# A nanobody against a winged helix-turn-helix domain

We begin with a 124-residue nanobody that had no convincing place to sit: the modeling did not settle on a pose against its target, a winged helix-turn-helix domain-containing protein from Bacillota. Every structure and binding effect here was computed, and none was measured in a laboratory.

The target: KDVTLTLKEYELLCLLLENKGIVLSRDRILDKVWGDAMGRESRTVDVHIRTLRQKLGPAGGCIETVRGIGYKLKGAD

The starting nanobody: QVQLQESGGGLVQAGGSLRLSCAASEHTFSIYAMGWFRQAPGKEREFVAAIYWVSGNTYYADSVKGRFTISRDNAKRTQYLQMSSLKPEDTAVYYCAAEGFSISASGIPGYTYWGQGTQVTVSS

The predicted pose of the binder on its target:
């Protein structure tokens, strides 16, 4: 199954992969993927997580929401 | 398909410097890390350095810390290894490596892609 990610979805997935098993706060994700120059609100991260999960299909379950903190990619494939 | 093209190897005197380059042919957006490994005759292939594409975080083997610097240019889809203070012990074939992913029903499988290698020879 072919899946096309936007640049930001790709960058988000790459960041999660680099930090597999580690909870990343919304602010940390925003800083690393969008940078400080963007001035974006943290819900930009939530929207991109949602679209990324949808595009990943069953594998989207590997992205864990840690309520009140942020997001984590589970360590096992 | 990702193809990795190395350049910059050669013969250099001890104490000298070389800069290796490795360009990814396409689909740099599916690669999330790149790096270098080396293999000297009669030895196992060993890790040298790595860089994560989005964060820019770098990692080095102890034997090269302070002498080698890895960097990347996202626009050119290229990573670089600046080697300084070279020693005869650095003589090896240096392999570019890239770690990527694809998306499947079973998960996010990781893949490692390898270049053909470039010879670095440090004479005393």
């Amino acid at each position: 199954k072919d899946v096309t990610l936007t640049l930001k979805e790709y960058e988000l997935l790459c960041l999660l992969l680099e930090n597999k098993g580690i909870v990343l706060s919304r602010d940390r994700i925003l800083d690393k993927v969008w940078g400080d120059a963007m001035g974006r609100e943290s819900r930009t991260v939530d929207v991109h997580i949602r679209t990324l999960r949808q595009k990943l299909g069953p594998a989207g379950g590997c992205i864990e929401t840690v309520r009140g903190i942020g997001y984590k990619l589970k360590g096992a494939d | 398909q990702v193809q990795l093209q190395e350049s910059g190897g050669g013969l250099v005197q001890a104490g000298g410097s070389l800069r290796l380059s490795c360009a990814a042919s396409e689909h740099t957006f599916s690669i999330y890390a790149m790096g270098w490994f080396r293999q000297a005759p009669g030895k196992e292939r060993e890790f040298v350095a790595a860089i994560y594409w989005v964060s820019g975080n770098t990692y080095y083997a102890d034997s090269v810390k302070g002498r080698f610097t890895i960097s990347r240019d996202n626009a050119k889809r290229t990573q670089y290894l600046q080697m300084s203070s070279l020693k005869p012990e650095d003589t090896a074939v240096y392999y570019c490596a890239a770690e990527g992913f694809s998306i499947s029903a079973s998960g996010i499988p990781g893949y490692t892609y390898w270049g053909q290698g470039t010879q670095v020879t440090v004479s005393s």

Numbering runs straight along each chain, with no antibody scheme. Edits are always to the nanobody, in its binding loops, CDR1 to CDR3. Each design was built on the best one so far, which I will call the baseline.

## CDR3, CDR2 and the surface around the target's A59

The first design carried S104T in CDR3, and predicted binding rose. A pose emerged, with T104 just brushing the target's helical A59. Threonine's extra methyl may have restricted the loop's shape, since so faint a contact explained little. This became the baseline.

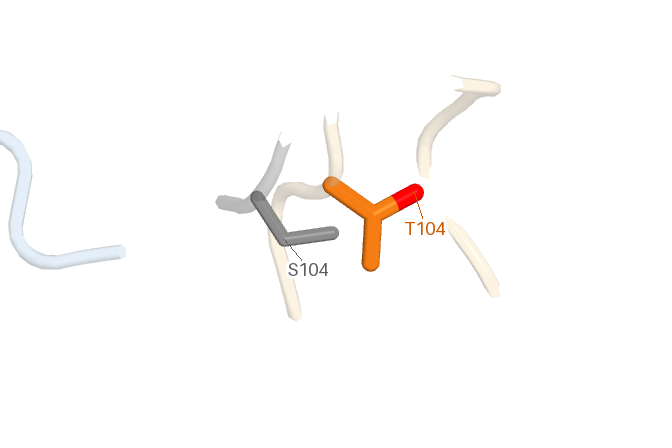
S104T, with no target residue near enough to draw; close-ups show old side chains in gray, new ones in orange and target residues in blue. The close-ups each come from a single predicted structure, whose polar contacts are dashed; some don't hold up in repeat predictions, and the text doesn't count them.

Next came V54M in CDR2 with T104I, and predicted affinity was far lower than the baseline's. V54 had rested against the target's E11, and T104 had grazed A59; now no reliable pose remained. Methionine may have been too long for valine's place, but the edits were not separated.

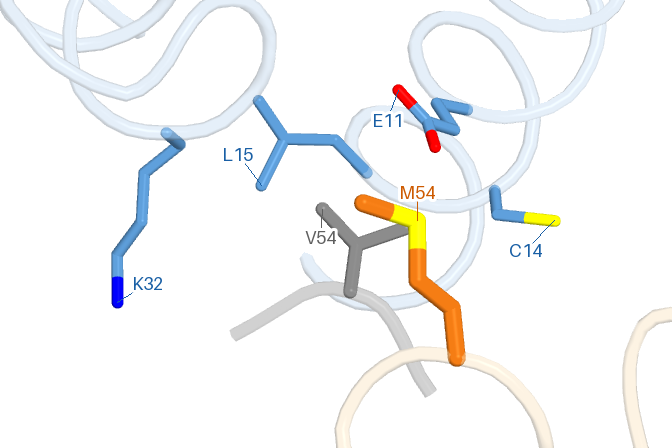
V54M beside the target's E11, C14, L15 and K32.

The modeled complex suggested that A105R with G110S, both in CDR3, tightened binding. A105 had only skimmed the target's P58 and A59, whereas arginine lay against P58, plausibly using its hydrocarbon stem. Position 110 went from no steady contact to a light touch on the target's L17 and K20. Either edit could have helped, and both were carried forward.

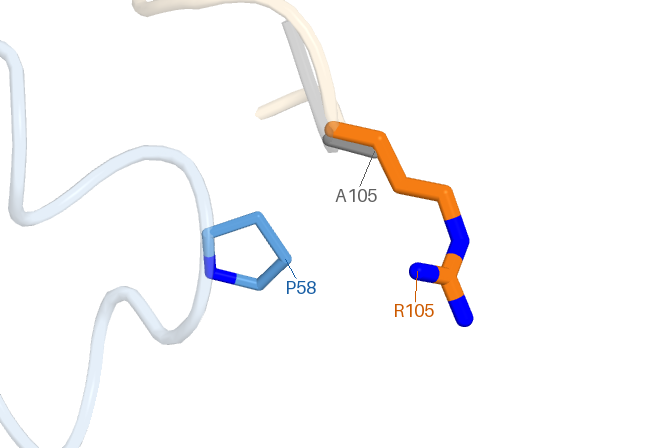
A105R beside the target's P58.

With R105L and I108P in CDR3, predicted binding dropped sharply. R105 had leaned on the target's P58 and I108 on L56, and the variant lost its defined pose. Proline constrains the backbone and removes an amide hydrogen, so it may have distorted the loop, though leucine could have contributed.

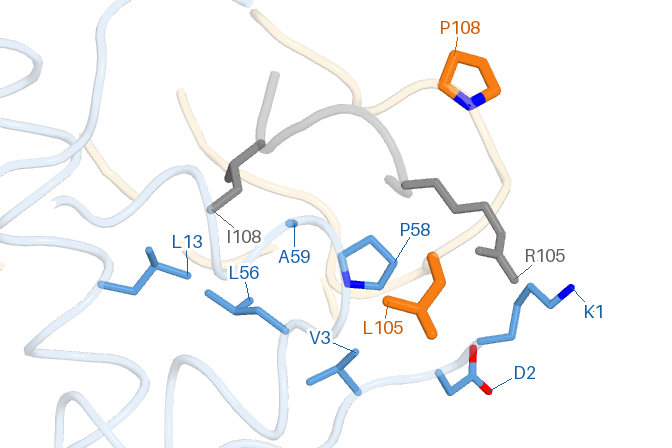
I108P and R105L, laid onto the earlier pose, with the target's K1, D2, V3, L13, L56, P58 and A59.

## The helix face around the target's Y10 and its neighbors

The design with F101L and S106L, again in CDR3, had much lower predicted affinity. F101 had nestled against the target's Y10, L13 and L17, along one helix face, while S106 had grazed C62. No dependable pose survived. Leucine may have covered that hydrophobic face less well than a ring, or crowded position 106.

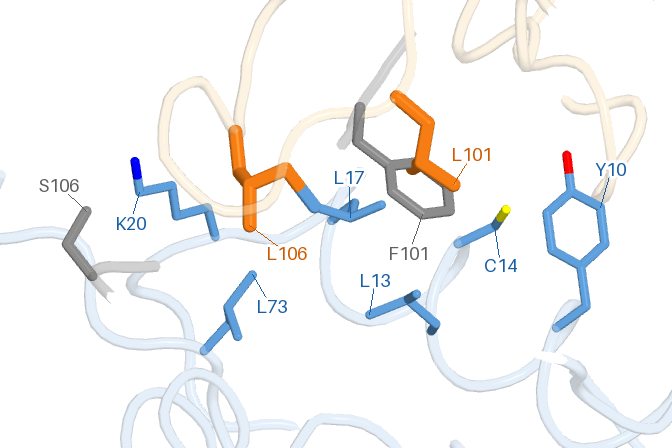
F101L and S106L with the target's Y10, L13, C14, L17, K20 and L73.

In the model, I31R in CDR1 together with I108M greatly loosened binding. I31 had made a backbone hydrogen bond to the target's Y10, and I108 had sat against L56; the variant could not be placed with confidence. Arginine retains that backbone, so a charge near hydrophobic surface, or methionine's different shape, seemed a likelier cause.

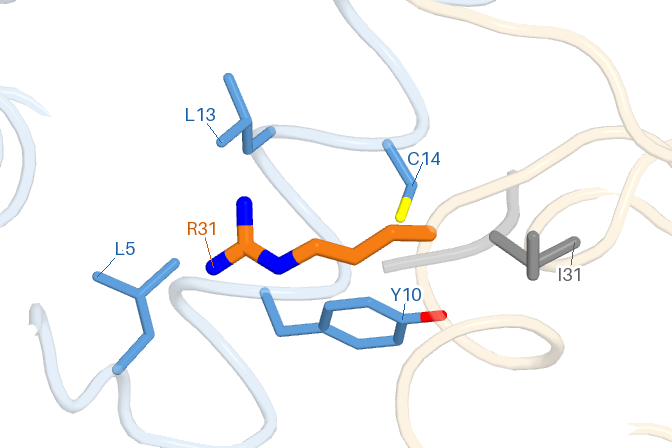
I31R, laid onto the earlier pose, with the target's L5, Y10, L13 and C14.

Given T104D and I108F, predicted binding fell steeply. The baseline's contacts, T104 lightly with the target's A59 and I108 with L56, gave way to an uncertain pose. Aspartate put a charge where a nonpolar neighbor had been, and phenylalanine added bulk. Either might have been costly.

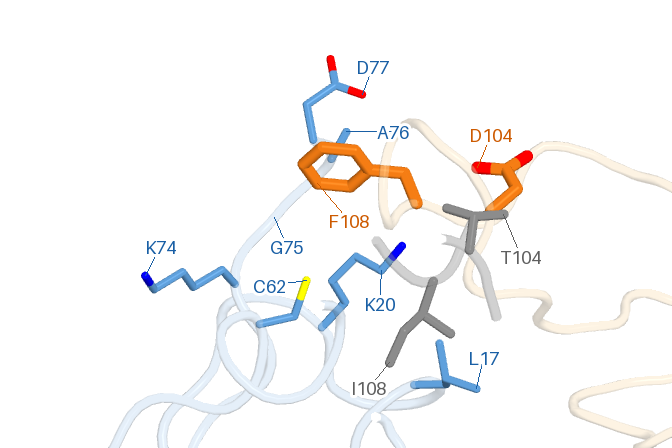
I108F and T104D, laid onto the earlier pose, with target residues including L17, K20 and C62.

The pair S30R, in CDR1, and S110T gave higher predicted affinity. S30 had scarcely reached the target's Y10, but the long arginine hydrogen-bonded to the backbone of V3, in a target loop. T110 kept a faint touch on L17 and lost the one on K20. The new bond was a possible explanation, although neither edit was isolated. Both entered the baseline.

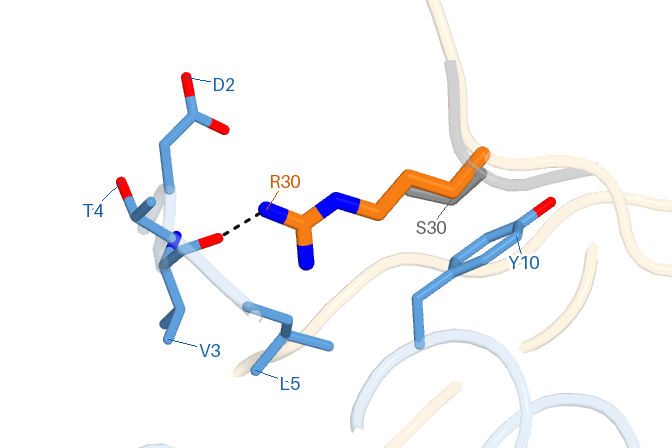
S30R with the target's D2, V3, T4, L5 and Y10.

## Around the target's V3, L56 and P58

The modeling suggested that Y52I in CDR2 with I103N in CDR3 weakened binding severely. Y52 had lain against the target's E18, and I103 against both V3 and L56. Afterward there was no trustworthy pose. Losing the aromatic ring could have mattered, as could putting a polar amide between hydrophobic side chains.

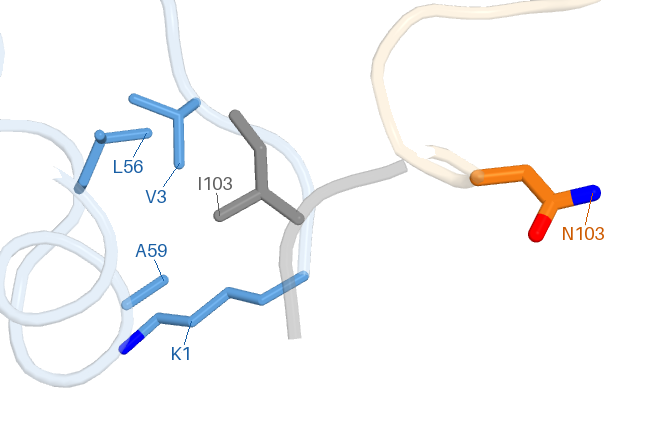
I103N, laid onto the earlier pose, with the target's K1, V3, L56 and A59.

With R30K alone, predicted binding stayed about level. Lysine gave up the hydrogen bond to the target's V3 backbone and merely brushed Y10. That bond therefore looked dispensable: perhaps a long, positive side chain sufficed, or the earlier gain owed something to S110T. The baseline kept arginine.

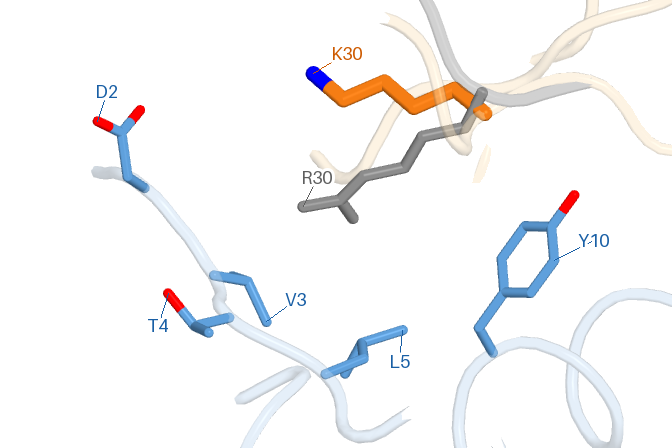
R30K with the target's D2, V3, T4, L5 and Y10.

For I103R, also alone, predicted affinity was far lower. Isoleucine had bridged the target's V3 and L56, and with arginine the pose became unreliable. Here the loss belonged to a single edit. I would infer that this hydrophobic spot could not accommodate a long, charged side chain.

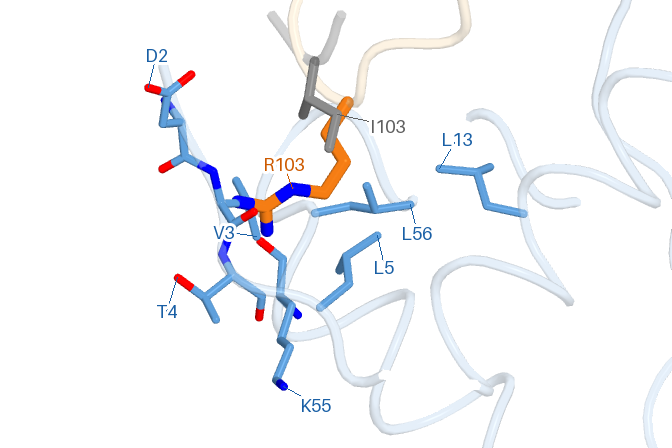
I103R, laid onto the earlier pose, with target residues including V3, L5, L13 and L56.

The modeled complex suggested that T104I with R105M left binding essentially unchanged. I104 skimmed the target's A59 as threonine had, and methionine took over arginine's place against P58. Since T104I was tolerated here, V54M became the likelier culprit in their earlier pairing, although the baseline had since changed. Neither edit was kept.

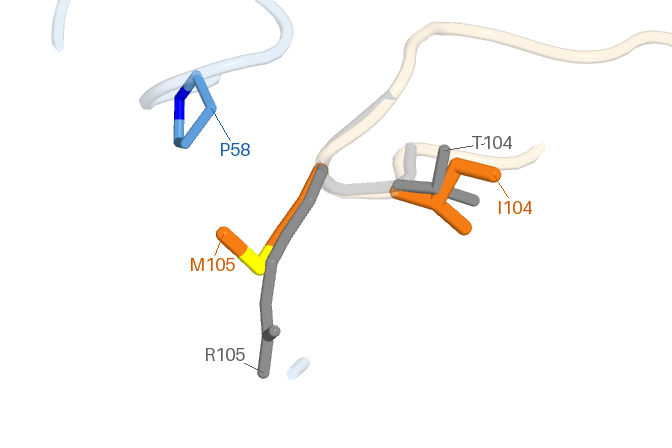
R105M and T104I with the target's P58.

Given R105M by itself, computed binding again held steady. Methionine, like arginine, rested on the target's P58. The charge thus seemed unnecessary, and a long side chain able to reach the proline ring appeared to be enough. The baseline stood.

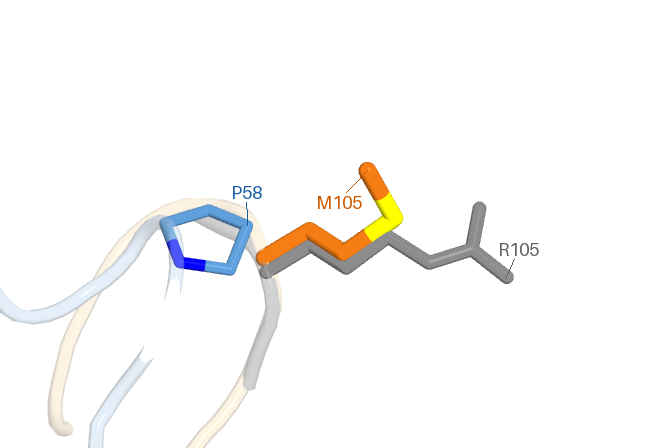
R105M beside the target's P58.

Combining I31S with I103V left predicted affinity far below the baseline's. I31 had offered its backbone to the target's Y10, and I103 had contacted V3 and L56; the variant had no settled pose. Both edits removed hydrophobic bulk. Even one lost carbon at 103 may have mattered, but serine at 31 could equally have been responsible.

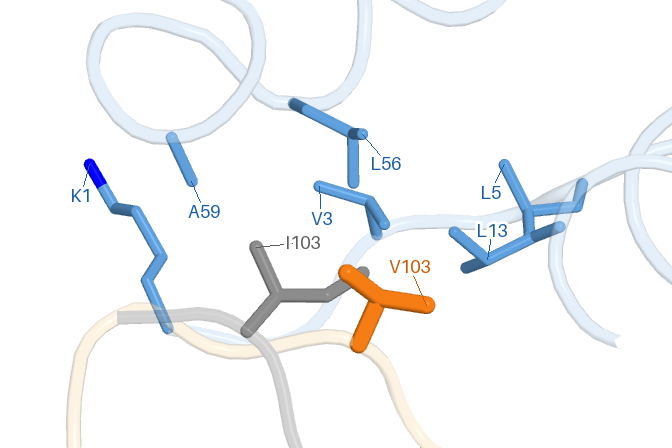
I103V with the target's K1, V3, L5, L13, L56 and A59.

## From the target's E18 along the helix to Y10

The model indicated that S55D in CDR2 with T110A loosened binding drastically. S55 had hydrogen-bonded to the target's E18, T110 had grazed L17, and now the placement was uncertain. Aspartate replaced a hydrogen-bond donor with a negative charge beside a glutamate. Repulsion was the natural inference, though T110A was not tested separately.

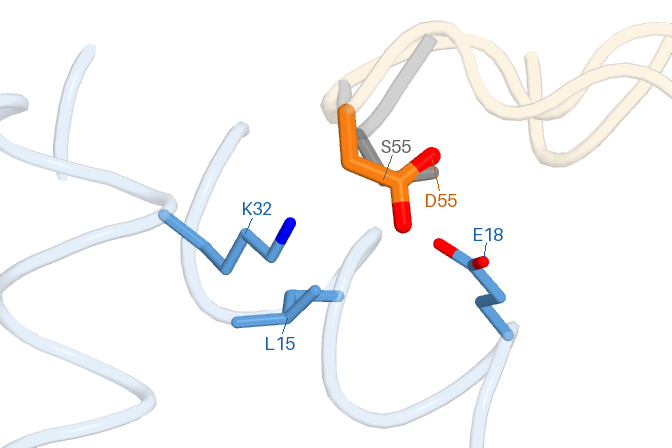
S55D, laid onto the earlier pose, with the target's L15, E18 and K32.

With Y32L in CDR1 and I108V, predicted binding dropped, though a pose persisted. Y32 had covered the target's C14, L17 and E18, while leucine missed E18. Position 108 traded L56 for L13 and L17, and the nanobody's V54 picked up the target's Y10. The smaller side chains apparently fitted less well despite these new contacts, and the baseline remained.

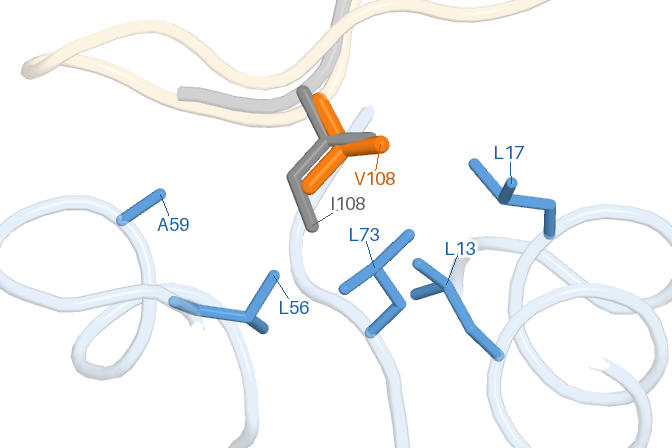
I108V with the target's L13, L17, L56, A59 and L73.

The design with I31F and S102T, the latter in CDR3, had about the same predicted affinity as the baseline. F31 preserved the backbone hydrogen bond to the target's Y10, and position 102 had no steady contact before or after. Elsewhere, F101 gained the target's C14 as V54 lost it, and I108 gained L17. This reshuffling brought no clear benefit and was not adopted.

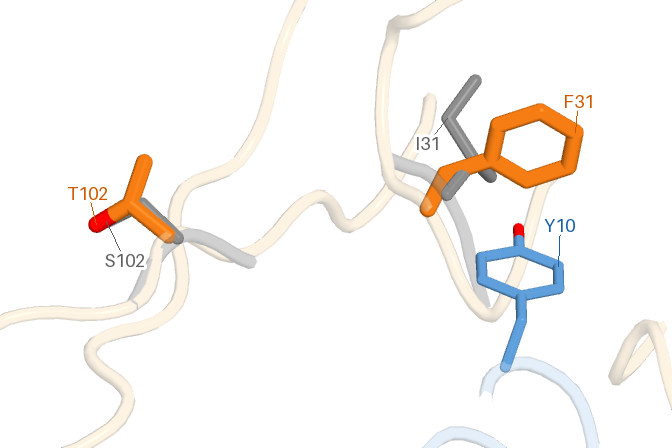
I31F and S102T with the target's Y10.

The modeled complex suggested that I31F with Y111S, in CDR3, tightened binding. F31 again kept the backbone bond to the target's Y10, and neither residue at 111 touched the target steadily. Again C14 passed from V54 to F101, and I108 gained the target's L13 as well as L17. These contacts resembled the previous design's too closely to explain the gain. Removing the tyrosine may have helped CDR3 settle, but Y111S was never tried alone. Both edits were kept.

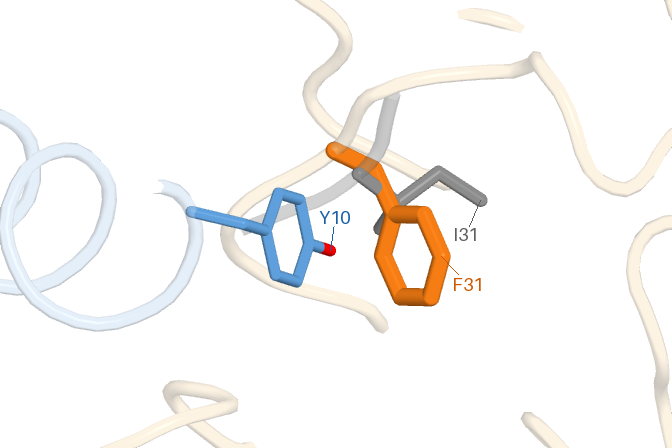
I31F beside the target's Y10.

## What this target wants

That design was the best overall. Relative to the start it carried S30R, I31F, S104T, A105R, G110T and Y111S, and its predicted binding was far stronger, although the modeled interface was only moderately confident.

The final nanobody: QVQLQESGGGLVQAGGSLRLSCAASEHTFRFYAMGWFRQAPGKEREFVAAIYWVSGNTYYADSVKGRFTISRDNAKRTQYLQMSSLKPEDTAVYYCAAEGFSITRSGIPTSTYWGQGTQVTVSS

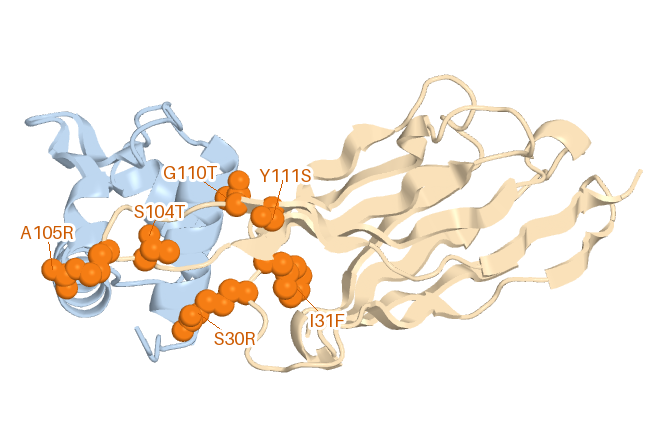
The final complex, with the target pale blue, the nanobody pale orange and side chains that differ from the start as orange spheres.

The predictions favored hydrophobic cover for the target's helix face: the nanobody's F101 over Y10, L13, C14 and L17, Y32 over C14, L17 and E18, and I108 against L13 and L17. Alongside, they favored I103 between the target's V3 and L56, and compact V54 against E11 and L15. The target's E18 was met by Y52 and by hydrogen bonds from neutral S55 and N57.

There was more freedom at the nanobody's other positions. Arginine or lysine served at 30, isoleucine or phenylalanine at 31, threonine or isoleucine at 104, and arginine or methionine at 105, against the target's P58.

The clearest thing to avoid was arginine at 103. On the weaker evidence of paired edits, the predictions also argued against an acid facing the target's E18, replacing I108, shrinking I103, and giving up the rings at 32, 52 and 101.